# Contacts of a Nanobody on an FAD/NAD(P)-Binding Domain Protein

## The starting pose

The target is an FAD/NAD(P)-binding domain-containing protein from Lentisphaerota, and the chain used here may be only one domain of it. The binder is a nanobody, a single antibody domain that reaches its target through loops called CDRs. Both the structures and the outcomes below are computed, not measured: they are plausible predictions from a structural model that no experiment has checked.

Target sequence: MKISVHIIRQVDLVIIGGSSAAVETALALRQQGHSVFLVTPYTYFGEDYCAALNLHEVPASWQLGDNPRPAQVKLALLKKLLAADIDFLFQSYAIKLIYGAEEQFAGLLIGNRSGFQIIAAKAV

Starting nanobody sequence: QVQLVESGGGSVQAGGSLRLSCAASGKTFSIKVFGWFRQAPGKEREGVAALLPEYDYSYYADSVKGRFTVSLDNAKNTVYLQMNSLKPEDTALYYCAAKDDINYGRGRPEPYAYWGQGTQVTVSA

In silico complex, binder last:
Amino acid sequence: MKISVHIIRQVDLVIIGGSSAAVETALALRQQGHSVFLVTPYTYFGEDYCAALNLHEVPASWQLGDNPRPAQVKLALLKKLLAADIDFLFQSYAIKLIYGAEEQFAGLLIGNRSGFQIIAAKAV
Amino acid sequence: QVQLVESGGGSVQAGGSLRLSCAASGKTFSIKVFGWFRQAPGKEREGVAALLPEYDYSYYADSVKGRFTVSLDNAKNTVYLQMNSLKPEDTALYYCAAKDDINYGRGRPEPYAYWGQGTQVTVSA
Repeated sequence: MKISVHIIRQVDLVIIGGSSAAVETALALRQQGHSVFLVTPYTYFGEDYCAALNLHEVPASWQLGDNPRPAQVKLALLKKLLAADIDFLFQSYAIKLIYGAEEQFAGLLIGNRSGFQIIAAKAV
Repeated sequence: QVQLVESGGGSVQAGGSLRLSCAASGKTFSIKVFGWFRQAPGKEREGVAALLPEYDYSYYADSVKGRFTVSLDNAKNTVYLQMNSLKPEDTALYYCAAKDDINYGRGRPEPYAYWGQGTQVTVSA
């Protein structure tokens, strides 16, 4: 049985995760000149601060004050990604890694409400 | 259901300006991204600009940066594309588009769910 799967983007790196660490990694790779795509099952970034109640650990360099609220953290992370021209996809799950003919990593198969899609990439 | 209606197209000489309008109606509260696209004969539809009003963020294709500006009038549910310093290469059928999420593909047509019928822009040398 063949499943027709659409390649939605081709990037240097795909990152699986919705944490602030995943966002900071994406930003660092982007600053090094790599194209990056983030995939997360959540509807926002910053789960490590917001869902884990770690709001007091938000860096002061983000200038969100002494008592950052979840919405401020989510917005700050999203604006960073948009400003860096980093692609992302919410409510999506990593299904499997895709390899080429010589076991070279070729991409990530993802699943969501639209079905299955592929992000072609050099690394994960 | 969302309907998009473009207007403001026409003919102009190189160096001139035009402002396109896109009136949105229907369930407009669901719209997260507005996009402008264009298609010249024999070419693929390409992204021109996008606006994420909730985040005060605008995207522009390199070919139009500094010349085009996208904006939204919330009271009228109308998106504008101000096109300045027009070149013959800008001649195309211009489409307004919208989508319900802020995911990737702000400049790619495939993720956009709602489309207008297009308005012609012709720039003569």

Residues are numbered sequentially along each chain, not by an antibody scheme. In the starting pose, CDR2 and CDR3 of the nanobody share the contact. From CDR2, Leu52 and Tyr57 rest against target Leu82, and the Tyr57 side chain also hydrogen-bonds to the backbone there. Tyr55 covers target Leu75 and Leu78 on a helix.

CDR3 lies along the target's strand at Asp87 to Leu89 and the loop residues beside it. Ile102 meets Leu78, Phe88 and Phe90. Asn103 touches Leu89 and hydrogen-bonds to the backbone of Phe90. Tyr104 contacts Ile8, Arg9, Phe37, Asp87 and Leu89, while its backbone pairs with that of Phe88. Arg106 forms salt bridges with Asp85 and Asp87, and Arg108 sits near target Arg9, a like charge.

## Ile102, Tyr104 and the CDR2 tyrosines

The first candidate carries I102R, replacing the isoleucine that sits among Leu78, Phe88 and Phe90 of the target. The substitution is predicted to be damaging. The model finds no reliable placement for Arg102, probably because a charged side chain suits these nonpolar neighbours poorly. The starting design remains the current lead.

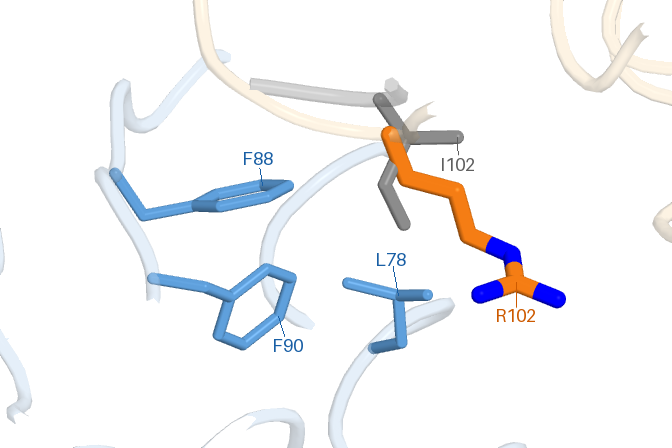
Close-up of I102R, with the old side chain in gray, the new one in orange and target residues Leu78, Phe88 and Phe90 in blue. Dashes in these pictures mark polar contacts in a single prediction; the description keeps to bonds found in a majority of the models.

The next candidate combines I102F with Y104D. It alters the same isoleucine, along with the tyrosine that spans Ile8, Arg9, Phe37, Asp87 and Leu89. Together the two substitutions are predicted to be severely damaging, and the lead is unchanged. Neither new side chain settles into a dependable position. Asp104 would bring a negative charge close to target Asp87, a likely penalty, though the pair does not show which substitution costs more.

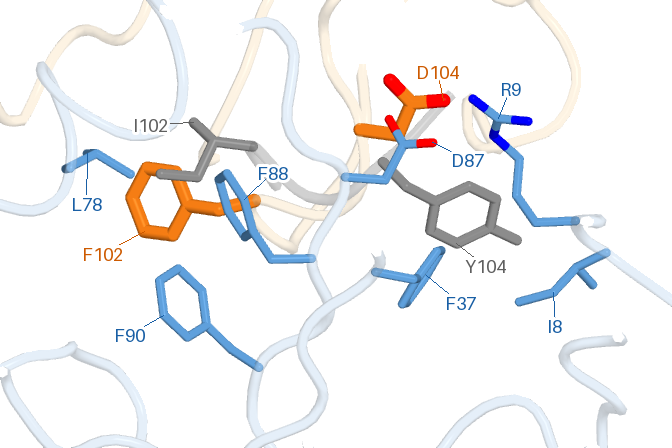
Close-up of Y104D and I102F, with target residues Ile8, Arg9, Phe37, Leu78, Asp87, Phe88 and Phe90.

Y55M and I102V are tried together. Tyr55 lies on target Leu75 and Leu78, and Ile102 shares Leu78 with it. This candidate, too, is predicted to be damaging, so the lead stands. Neither Met55 nor Val102 is placed with confidence. Methionine lacks an aromatic ring and valine is smaller than isoleucine, so the helix may be less well covered; the two effects cannot be separated.

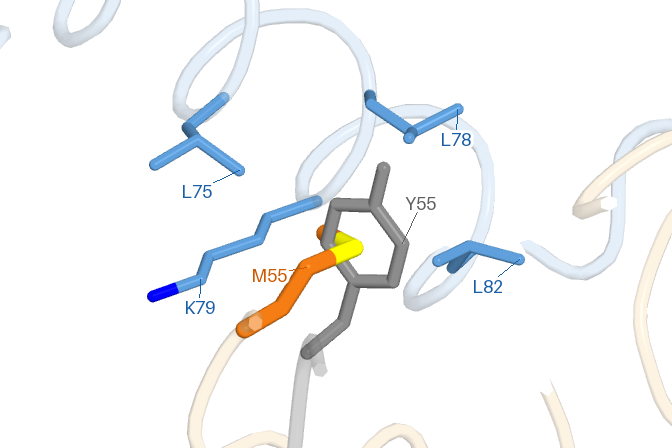
Close-up of Y55M, with target residues Leu75, Leu78, Lys79 and Leu82.

In the following candidate, Y57F removes the hydroxyl that lets Tyr57 hydrogen-bond to the Leu82 backbone, and Y104K replaces the tyrosine at the strand. The model expects heavy damage, and the candidate is set aside. Both new side chains lack a trustworthy pose. A likely contributor is Lys104, whose positive charge would sit near target Arg9 and among nonpolar residues.

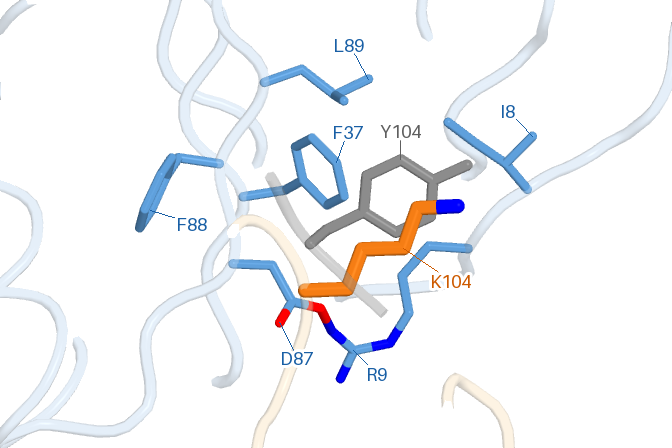
Close-up of Y104K, with target residues Ile8, Arg9, Phe37, Asp87, Phe88 and Leu89.

## CDR2 at Leu82 and Asp85, with CDR3 alongside

Y57V, tested alone, exchanges the same Tyr57, with its contact and hydrogen bond at Leu82, for a small aliphatic residue. The substitution is predicted to be advantageous, and it is carried forward in the current lead. Val57 still touches Leu82, while the neighbouring Tyr59 now hydrogen-bonds to the Leu82 backbone and reaches Asp85. Ile102 gains Leu82 but gives up Phe90, and the hydrogen bonds from Asn103 to Phe90 and between the Tyr104 and Phe88 backbones disappear. Perhaps valine suffices at Leu82 because Tyr59 takes over the polar contact.

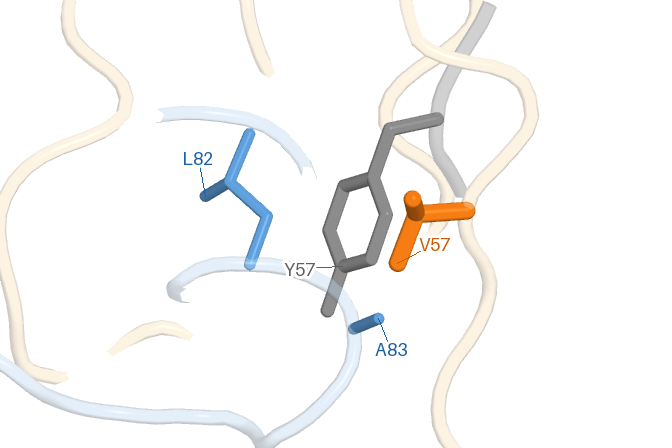
Close-up of Y57V, with target residues Leu82 and Ala83.

N103V acts on the middle of CDR3. In the current lead, Asn103 pairs backbone to backbone with Phe88 and touches Phe88 and Leu89. The change is predicted to be strongly damaging, and the asparagine stays. Val103 has no dependable pose. The earlier contacts do not fully explain the loss, since none of them depends on a hydrogen bond from the asparagine side chain.

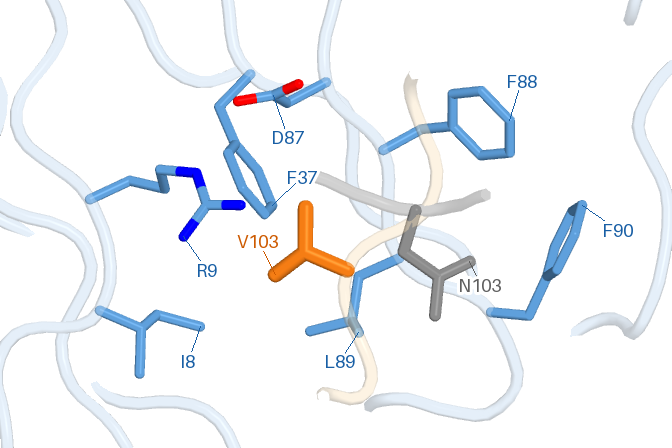
Close-up of N103V, with target residues Ile8, Arg9, Phe37, Asp87, Phe88, Leu89 and Phe90.

Another candidate pairs Y59F with I102F. Tyr59 contributes its hydrogen bond to the Leu82 backbone and its contacts with Leu82 and Asp85; Ile102 meets Leu78, Leu82 and Phe88. The prediction is again severe damage, leaving the lead as it was. The model cannot place either phenylalanine with confidence. The larger ring at 102 may not fit where isoleucine does, but the pairing leaves this open.

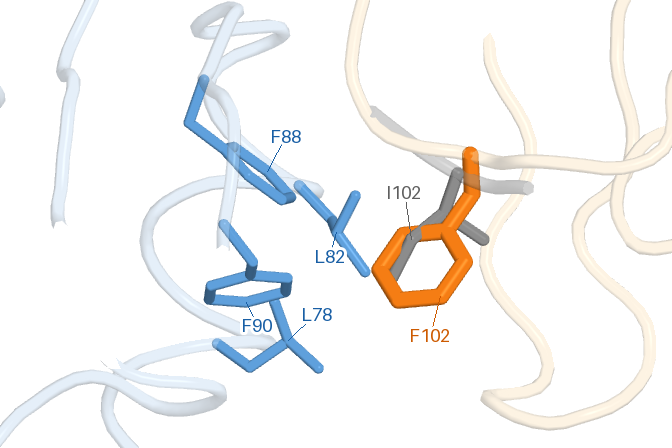
Close-up of I102F, with target residues Leu78, Leu82, Phe88 and Phe90.

The same two positions change again in Y59V with I102T, which touches the same contacts at Leu82, Asp85, Leu78 and Phe88. This candidate is also expected to be far worse than the current lead and is dropped. Neither Val59 nor Thr102 finds a firm position. Threonine is more polar than isoleucine, a plausible drawback beside leucines and a phenylalanine, though the share of each substitution is unknown.

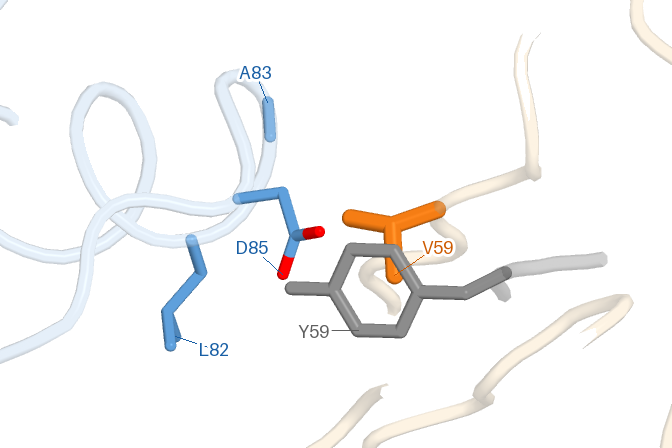
Close-up of Y59V, with target residues Leu82, Ala83 and Asp85.

Y59L is then combined with G107L. Tyr59 holds the Leu82 and Asp85 contacts just described, whereas Gly107 has no steady contact with the target. The pair is predicted to be advantageous, and both substitutions enter the current lead. Leu59 keeps its contact with Asp85 but loses the hydrogen bond and the touch on Leu82; Leu107 makes only a slight contact with Asp85, and Arg108 moves off Arg9. These contacts do not explain the gain, nor do they show which leucine provides it.

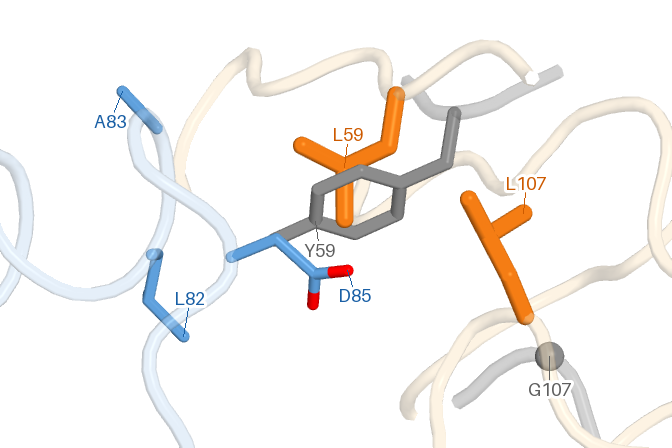
Close-up of Y59L and G107L, with target residues Leu82, Ala83 and Asp85.

## Tyr104 and Gly105 along the strand

Y104L and L107A are introduced together. Tyr104 still spans Ile8, Arg9, Phe37, Asp87 and Leu89, and Leu107 grazes Asp85. The combination is predicted to be highly damaging, so the lead does not move. Leu104 retains only Phe37 and Asp87, and Ala107 still grazes Asp85. Arg106 gains a salt bridge with Asp87 and Arg108 returns to Arg9, evidently without compensating. Leucine is nonpolar but has no aromatic ring, which may account for the lost reach.

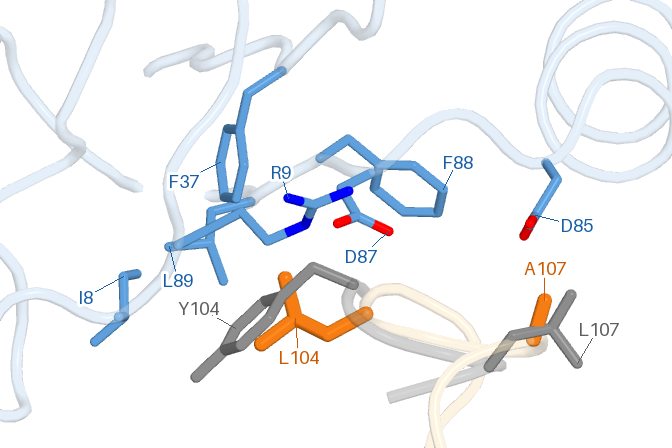
Close-up of Y104L and L107A, with target residues Ile8, Arg9, Phe37, Asp85, Asp87, Phe88 and Leu89.

G105F changes the glycine whose backbone hydrogen-bonds to target Asp87. On its own, this substitution is predicted to be severely damaging, and Gly105 is retained. Phe105 has no reliable pose. Glycine has no side chain, so a bulky ring may simply not fit here.

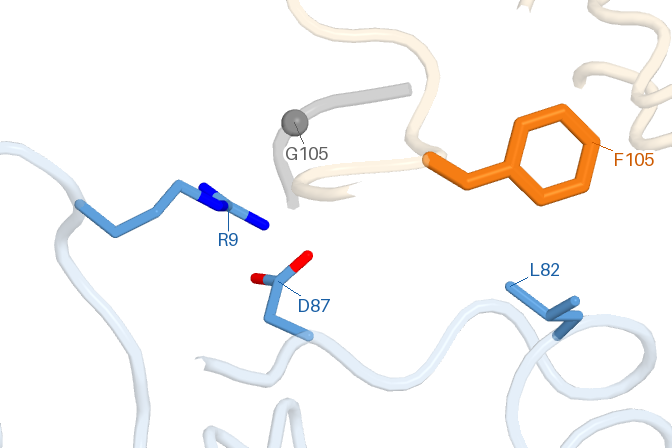
Close-up of G105F, the variant laid onto the earlier design's pose, with target residues Arg9, Leu82 and Asp87.

Y104T gives an isolated view of the tyrosine and its five target neighbours. It is predicted to be damaging, though less so than the leucine pair, and is not adopted. Thr104 keeps Phe37 and Asp87, while Asn103 loses Leu89. Arg106 and Arg108 both gain salt bridges with Asp87, and Arg108 touches Arg9. The added charge pairing seems not to replace the contact area of the larger aromatic residue.

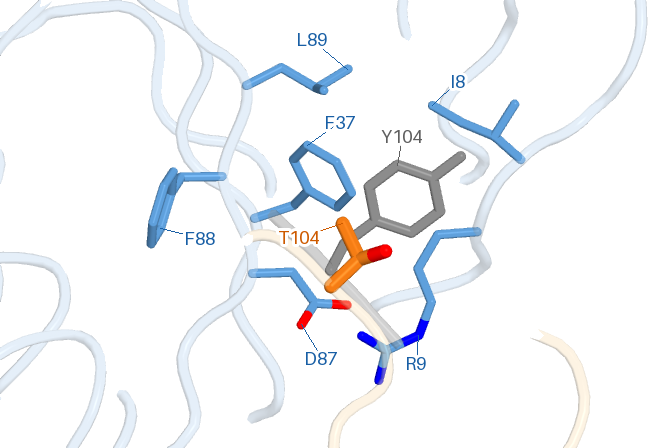
Close-up of Y104T, with target residues Ile8, Arg9, Phe37, Asp87, Phe88 and Leu89.

L52I and Y104F form the next candidate, altering the CDR2 leucine against Leu82 and removing only the hydroxyl of Tyr104. The pair is predicted to be tolerated, with essentially no change, and the current lead is kept. Ile52 still meets Leu82, and Phe104 retains Ile8, Phe37, Asp87 and Leu89, losing only Arg9. The aromatic ring probably matters more than the hydroxyl.

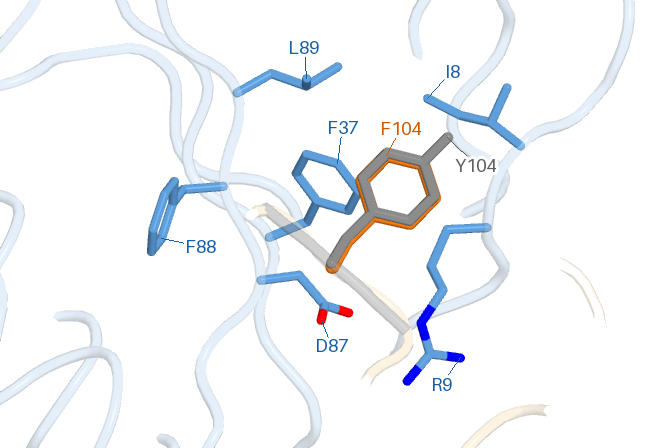
Close-up of Y104F, with target residues Ile8, Arg9, Phe37, Asp87, Phe88 and Leu89.

## Position 59, Ile102 and the arginine at Asp85

L59Y restores the original tyrosine beside Asp85, and I102L reshapes the side chain among Leu78, Leu82 and Phe88. Jointly they are predicted to be severely damaging, and neither is kept. Tyr59 regains its hydrogen bond to the Leu82 backbone, but Leu102 loses Leu82. Tyr104, rather than Asn103, now pairs with the Phe88 backbone, and Asn103 hydrogen-bonds to the backbone of Phe90, as in the starting pose. The contacts do not make clear why the cost is so large.

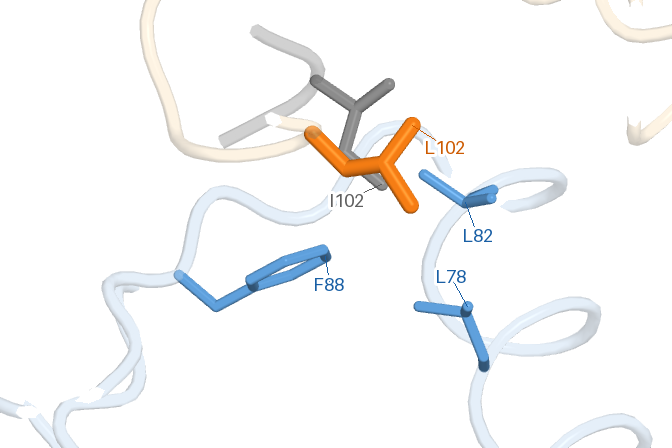
Close-up of I102L, with target residues Leu78, Leu82 and Phe88.

G105N and R106K arrive together. Gly105 supplies its backbone hydrogen bond to Asp87; Arg106 forms a salt bridge with Asp85, and its side chain hydrogen-bonds to the Ile86 backbone. The outcome is predicted to be strongly damaging, and the lead persists. Neither replacement is placed with confidence. Lysine keeps the positive charge, so the added side chain at 105 is a reasonable suspect, but not a proven one.

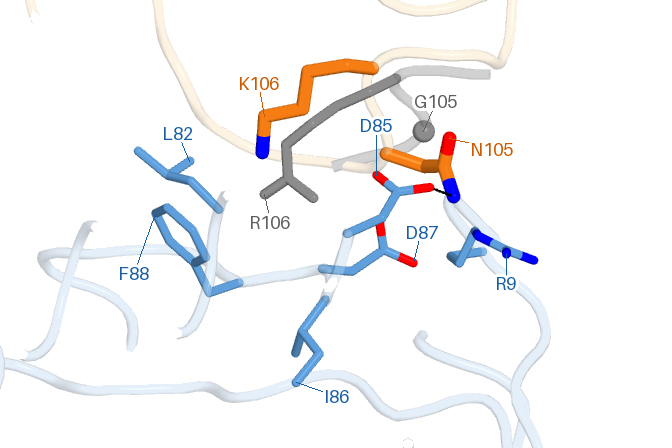
Close-up of R106K and G105N, with target residues Arg9, Leu82, Asp85, Ile86, Asp87 and Phe88.

L59F isolates position 59, where leucine touches Asp85. This single substitution is predicted to be severely damaging, and Leu59 remains. Phe59 even adds a contact with Leu82, yet Ile102 trades Leu82 for Phe90, and the CDR3 hydrogen bonds shift back to the starting pattern. The larger ring may disturb the neighbouring loop, although the contact changes alone do not settle the matter.

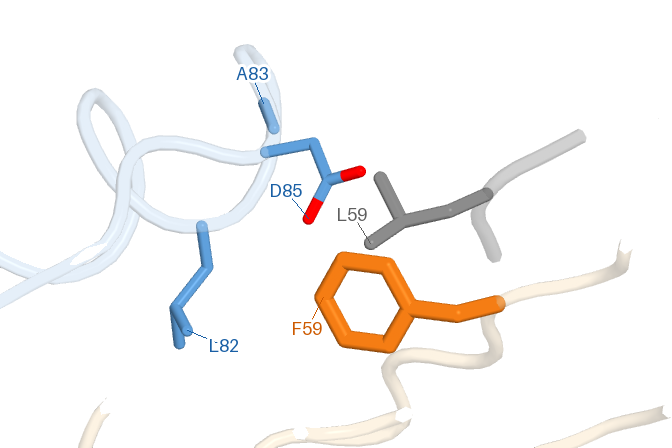
Close-up of L59F, with target residues Leu82, Ala83 and Asp85.

V57N and R106V affect the valine on Leu82 and the arginine bound to Asp85 and Ile86. The combination is predicted to be highly damaging, and it is rejected. Neither new side chain has a dependable pose. Val106 is uncharged and cannot form the salt bridge with Asp85, a likely part of the loss, while Asn57 is a more polar partner for Leu82.

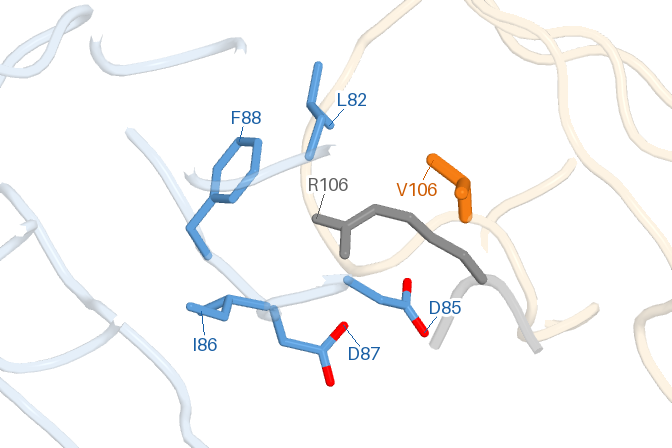
Close-up of R106V, with target residues Leu82, Asp85, Ile86, Asp87 and Phe88.

The overall best design is therefore the starting nanobody with Y57V, Y59L and G107L. It is predicted to be far better than the start, with only moderate confidence in its modelled interface.

Best design sequence: QVQLVESGGGSVQAGGSLRLSCAASGKTFSIKVFGWFRQAPGKEREGVAALLPEYDVSLYADSVKGRFTVSLDNAKNTVYLQMNSLKPEDTALYYCAAKDDINYGRLRPEPYAYWGQGTQVTVSA

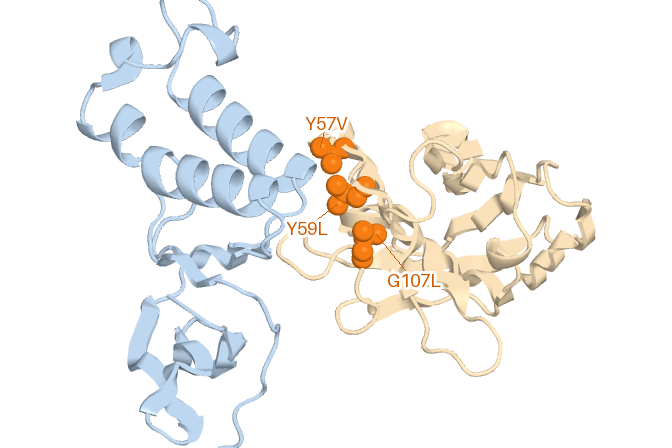
The whole final complex, with the target in pale blue, the binder in pale orange and the side chains that differ from the start as orange spheres.

## What this target wants from a binder

The predictions favor a nonpolar CDR2 surface over the target helix at Leu75, Leu78 and Leu82. Val57 is the clearest case, being advantageous on its own, and position 52 appears to accept either leucine or isoleucine. Tyr55 is best left alone, though its only replacement was tested beside another change. At position 59, leucine is favored over phenylalanine; its benefit came together with Leu107, so the value of each remains uncertain.

In CDR3, isoleucine is the safest choice at 102. Arginine is predicted to be damaging there by itself, while valine, leucine, threonine and phenylalanine failed only in company. Position 103 favors asparagine over valine. Position 104 calls for an aromatic side chain: phenylalanine appears to serve as well as tyrosine, threonine does not, and the leucine, lysine and aspartate candidates all fared badly in combinations.

Gly105 should stay small, since phenylalanine alone is predicted to be severely damaging. Arg106 suits the acidic Asp85, and keeping it is the cautious choice, although neither lysine nor valine was tested there in isolation. Above all, the predictions advise against putting charge among the nonpolar residues around Leu78 and Phe88, adding bulk at Gly105, or assuming that an extra contact or salt bridge makes a better binder.